Editing a nanobody against the PRC barrel domain of RimM

The target is the PRC barrel domain of ribosome maturation factor RimM from Thermoanaerobacter sp.

Target sequence: EENEYFIKDLVGMKVYTEEGSFLGTLVEVLKTGANDVYVIKTEEREILIPAIKEVVKKVDVDNKVMVVHLLEGL

Starting nanobody, numbered sequentially along the chain: QVQLQESGGGLVQAGGSLRLSCTTSGFTSSIYAISWFRQAPGEEREFVGAIYLRDGGTDYADSVKGRFTISRDNAKNTFYLQMNSLKTEDTAVYYCARLGSGRSFVYIDVWGQGTQVTVSS

All structures and outcomes here are computed predictions, not experimental measurements.

The first candidate is R54S/S104N/Y107L. R54, in CDR2, has no lasting contact with the target. In CDR3, S104 hydrogen-bonds to the backbone of target L71, while Y107 hydrogen-bonds to target R45 and rests against it and I47. The candidate ranks far worse than the start. It has no reliable predicted pose, and the edits' effects cannot be separated.

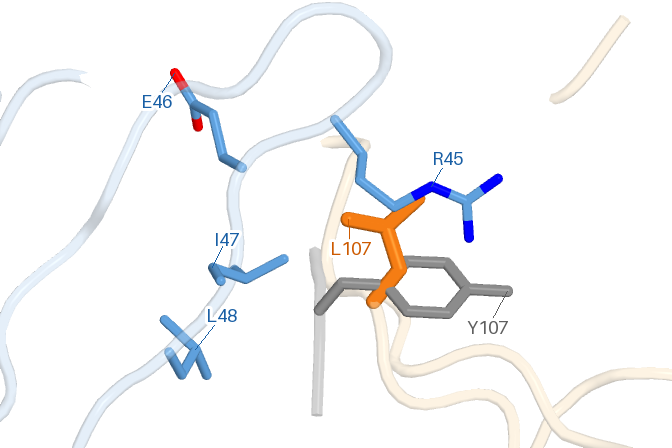
Y107L is overlaid on the earlier pose near target R45, E46, I47 and L48, with the old side chain gray, the new one orange and target residues blue. Dashes in these pictures mark polar contacts in a single prediction; the description keeps to bonds found in a majority of the models.

Next comes L99G/R103K/S104Q, all in CDR3. L99 makes no steady contact, R103 forms backbone hydrogen bonds with target G73 and L74, and S104 bonds to target L71. This also ranks far worse. The nanobody cannot be placed with confidence, so contacts offer no explanation.

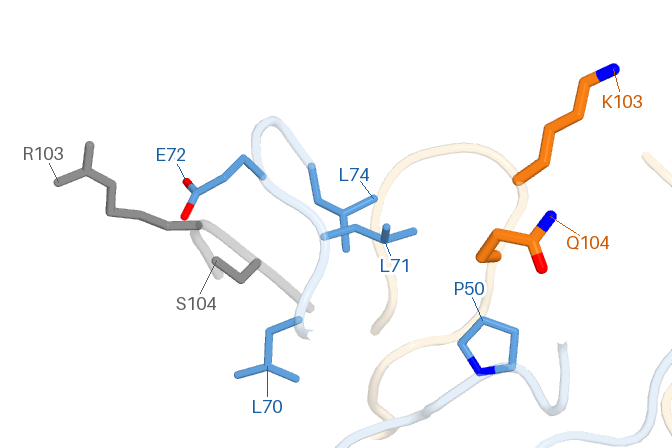
R103K/S104Q is overlaid on the earlier pose near target L70, L71, E72 and L74.

Y107L alone replaces the tyrosine lying against target R45 and I47. The ranking is far worse, again without a dependable pose. This edit would suffice to sink the first candidate, probably because leucine lacks both the flat ring that suits those side chains and the hydroxyl for hydrogen bonding.

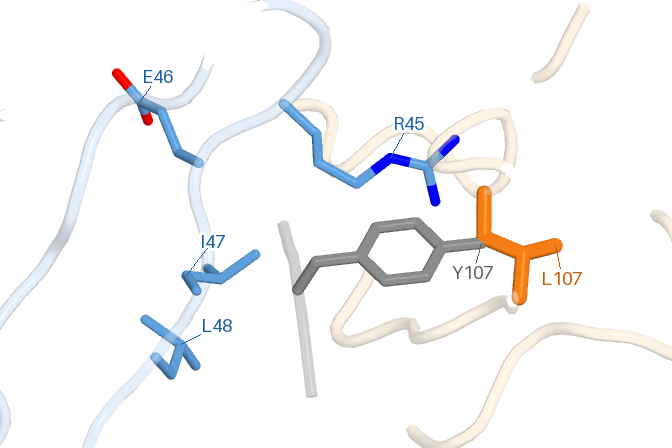
Y107L is overlaid on the earlier pose beside target R45 and I47.

S101R changes a CDR3 serine with no steady contact. It ranks better and becomes the best design so far. The arginine hydrogen-bonds to the backbone of target G73 and L74 and leans on L74, suggesting that its length brings the end of the target chain within reach.

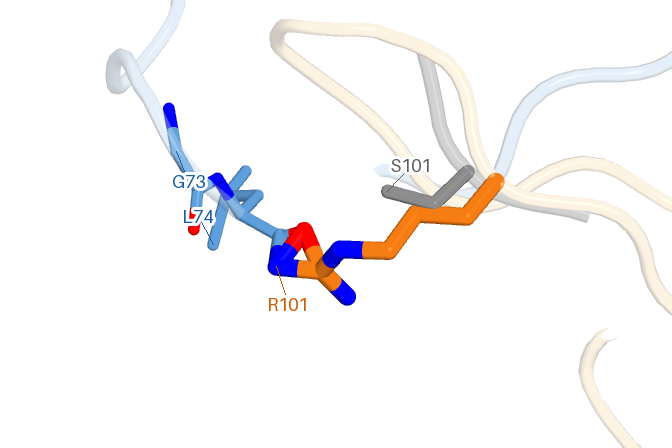
S101R is shown with target G73 and L74.

On that background, S104Y replaces a serine that now only grazes target residues L70 through L74. The candidate ranks better, and the edit is kept. Y104 sits against target L70 and E72, so extending beyond serine plausibly gives firmer contact with this loop.

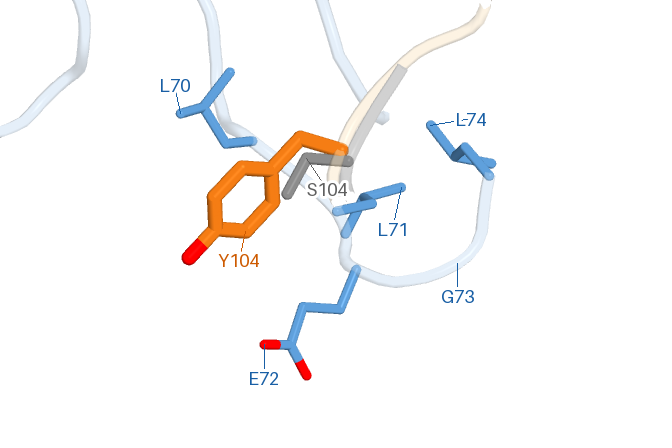
S104Y is shown with target L70 through L74.

S30D/F105Y/V106P follows. S30, in CDR1, has no steady contact. In CDR3, F105 touches target I47, and V106 lies against target L48 and hydrogen-bonds with it, backbone to backbone. The result ranks better, and all three edits carry forward.

Y105 now nestles among target I49, P50, V55, L70 and L71 and hydrogen-bonds to the backbone of H69. P106 keeps the backbone bond, D30 makes no lasting contact, and binder R103 loses its bond to target G73. A ring filling a hydrophobic patch, anchored by its hydroxyl, is a likely source of the gain. Proline may also stiffen the loop, however, and no edit can take sole credit.

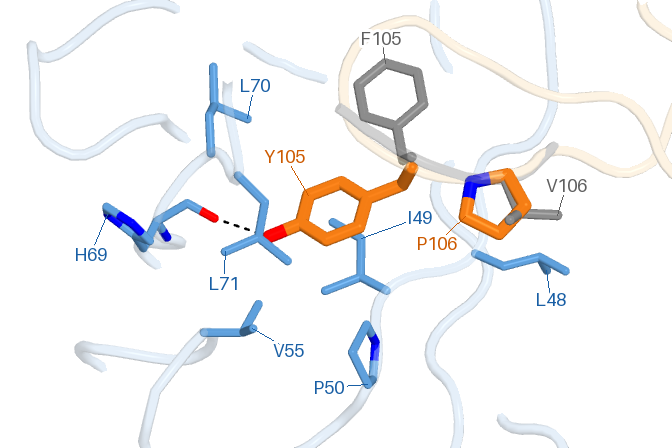
F105Y/V106P is shown with target L48, I49, P50, V55, H69, L70 and L71.

L99S/Y104S/Y105F alters a leucine that brushes target L48, the tyrosine on target L70 and E72, and the tyrosine in the hydrophobic patch. It ranks far worse than the best design so far. No trustworthy pose emerges. Undoing both tyrosines may be responsible, though L99S could contribute.

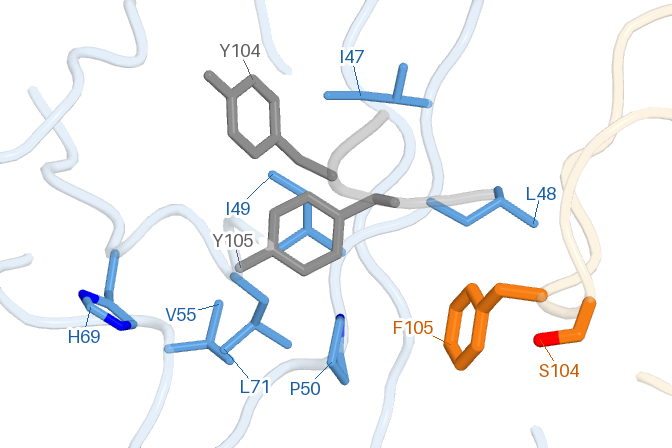
Y104S/Y105F is overlaid on the earlier pose near target I49, P50, V55, H69 and L71.

Y105I changes only the tyrosine that fills the patch and bonds to target H69. This candidate ranks far worse. Isoleucine touches target I47 and L70 without the hydrogen bond, and binder Y104 loses its hold on target L70. Hydrophobic character alone seems insufficient without tyrosine's reach and hydroxyl.

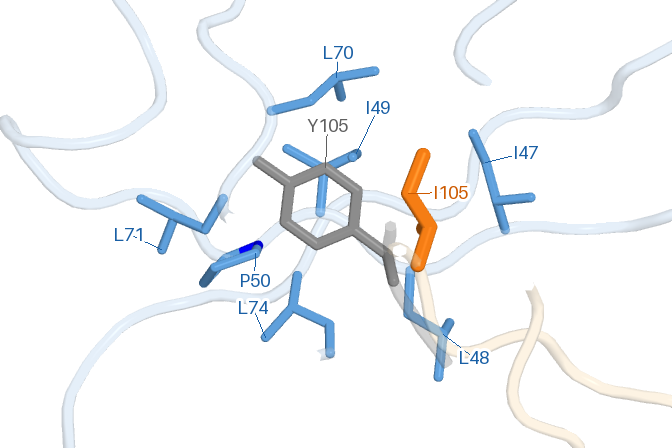
Y105I is shown with target I47, I49, P50, L70 and L71.

In Y104M/Y107L/I108R, the outgoing Y104 contacts target L70 and E72, and Y107 contacts target R45 and I47. I108, also in CDR3, shares a backbone hydrogen bond with target E46 and rests on L48. The ranking comes out far worse. The nanobody adopts a different pose, with M104 against target I40, K41, R45, E46 and I47, L107 against target R45 and E46, and R108 without a steady partner. The edits probably disrupt the pairing with the target strand that positions CDR3.

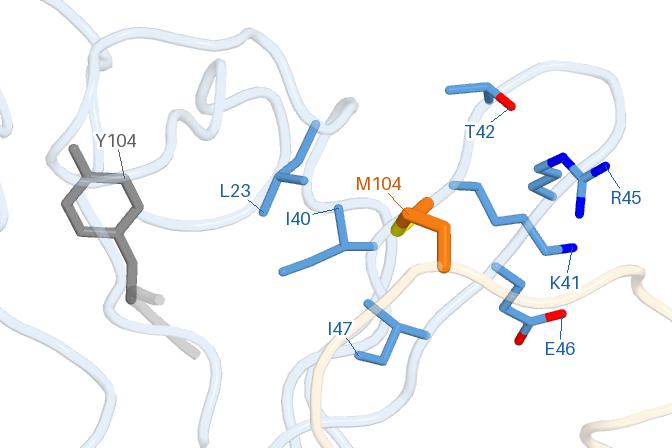
Y104M is shown near target I40, K41, R45, E46 and I47, with the old binder overlaid on the new pose.

R103P replaces an arginine that by now only skims target L71. The ranking is essentially unchanged, and the edit is not kept. Proline makes only glancing contact with target L71, G73 and L74, suggesting that this side chain contributes little.

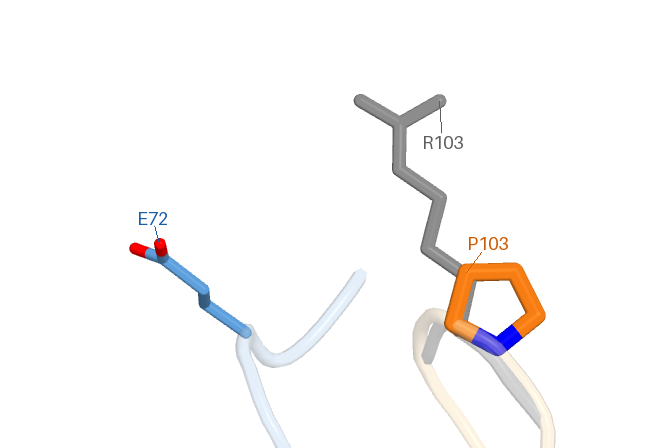
R103P is shown with target E72.

R103K/Y104D/Y105N changes that same arginine, the tyrosine on target L70 and E72, and the tyrosine in the patch. It ranks far worse and yields no credible pose. Small, polar asparagine would be expected to suit the patch poorly, although its effect is not isolated.

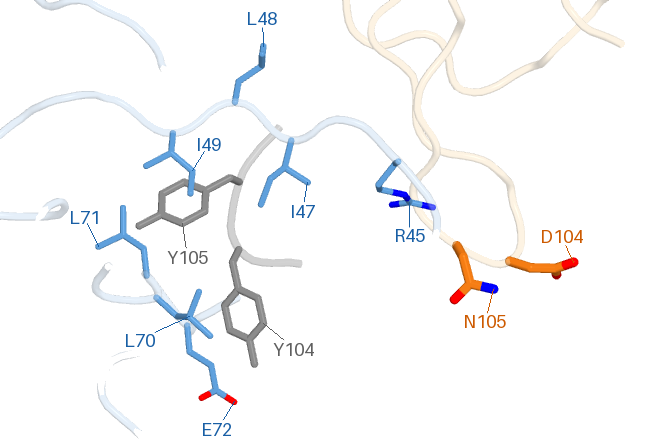
Y104D/Y105N is overlaid on the earlier pose near target I47, I49, L70, L71 and E72.

The next candidate is R101L/Y105V/P106M. In the best design so far, R101 merely brushes target R45, Y105 occupies the patch, and P106 bonds to the backbone of target L48. The combination ranks far worse. L101 has no steady contact, M106 keeps the backbone bond and rests on target L48, and V105 reaches only target I47. Binder Y104 also slips off target L70. The emptied patch is the likeliest cause.

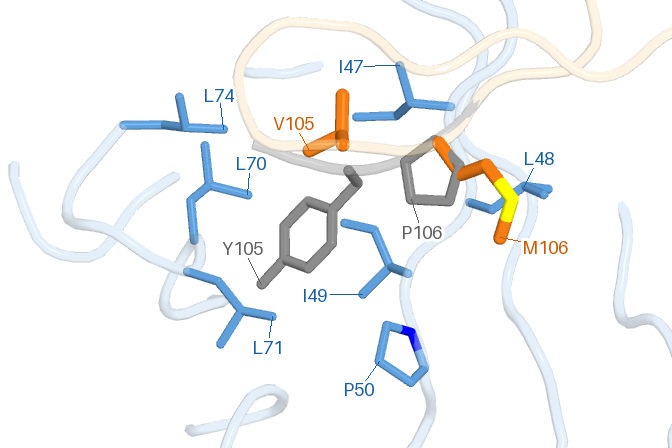
Y105V/P106M is shown with target I47, L48, I49, P50 and L70.

Y105V by itself replaces the ring that spans the patch and bonds to target H69. It ranks worse. Valine touches target I47 and I49, while binder R103 regains its backbone bond with target G73 and binder Y104 gains contact with target L71. These adjustments may explain why the loss is milder than with isoleucine.

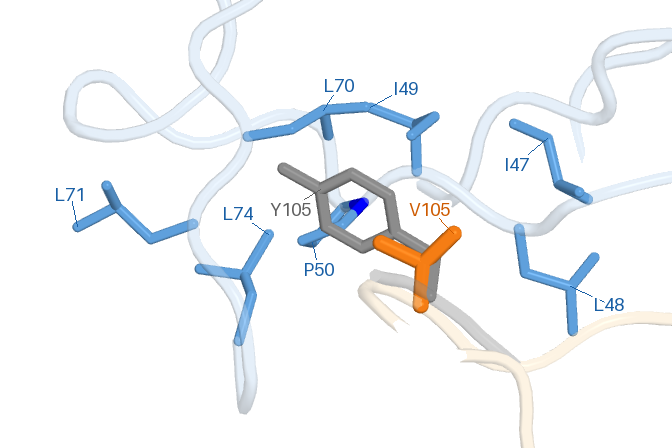
Y105V is shown with target I47, I49, P50, L70 and L71.

I108K replaces the isoleucine that pairs with the backbone of target E46 and lies on L48. The candidate ranks far worse, with no convincing placement. A flexible, charged lysine is probably a poor substitute for a branched hydrophobic residue beside that leucine.

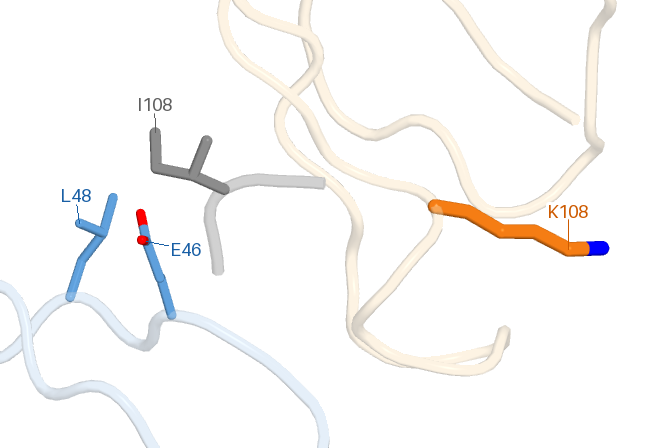
I108K is overlaid on the earlier pose beside target E46 and L48.

Y104D alone exchanges the tyrosine on target L70 and E72 for aspartate. The ranking stays about level, and Y104 is retained. Aspartate contacts target L70 and L71, so touching this loop appears to matter more than having a ring. This also points toward Y105N in the earlier R103K/Y104D/Y105N result.

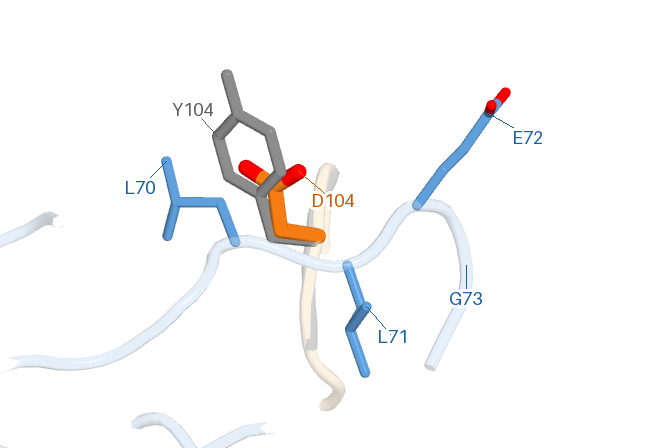
Y104D is shown with target L70, L71, E72 and G73.

I31F/Y105F/P106V changes a CDR1 isoleucine with no steady contact, the tyrosine in the patch and the proline paired with target L48. It ranks worse. F31 finds no lasting partner, and V106 keeps the backbone bond. F105 touches target L23, I47, I49 and L70 but lacks the bond to H69. Binder R101 regains its bonds to target G73 and L74, and binder R103 meets target E72. These gains apparently fail to offset losing the hydroxyl, the proline or both.

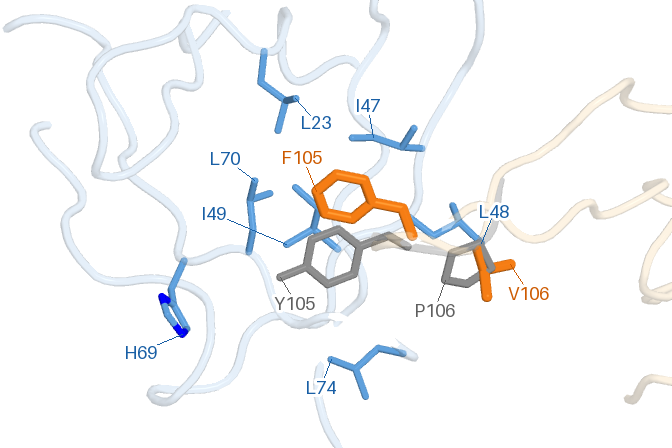
Y105F/P106V is shown with target L23, I47, L48, I49, H69 and L70.

The best design overall carries S30D/S101R/S104Y/F105Y/V106P. It ranks far better than the start, and its interface is predicted with moderate confidence.

Final sequence: QVQLQESGGGLVQAGGSLRLSCTTSGFTSDIYAISWFRQAPGEEREFVGAIYLRDGGTDYADSVKGRFTISRDNAKNTFYLQMNSLKTEDTAVYYCARLGRGRYYPYIDVWGQGTQVTVSS

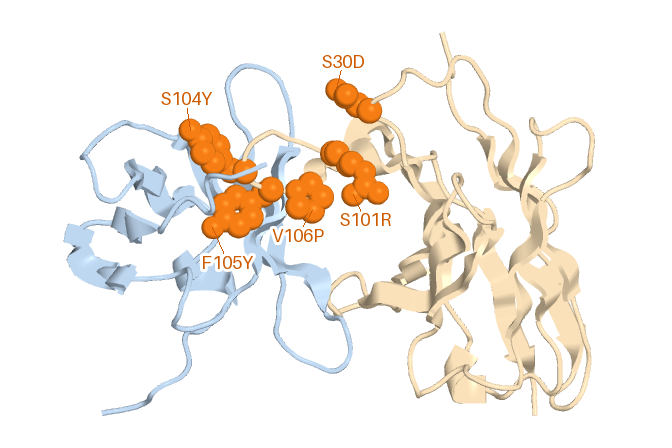
The whole final complex is shown with the target pale blue, the binder pale orange and side chains that differ from the start as orange spheres.

The predictions favor a binder whose CDR3 pairs with the target strand, through backbone bonds from position 106 to target L48 and from 108 to target E46. Proline, valine and methionine all preserve the bond at 106, with proline in the best design. The preferred side chains are tyrosine at 105, filling the hydrophobic patch and bonding to target H69, tyrosine at 107 against target R45 and I47, and isoleucine at 108 against target L48.

There is more latitude at 104, where tyrosine or aspartate reaches target L70, and at 103, which tolerates proline. Arginine at 101 helps when introduced, though its contacts fade in the final model. The unedited framework supplies the rest of the interface, with binder F37, E44, R45, E46, F47 and W111 gathered around target L30, K31 and T32, and a salt bridge from binder R45 to target E28. The predictions argue against isoleucine or valine at 105, leucine at 107 and a positively charged side chain at 108.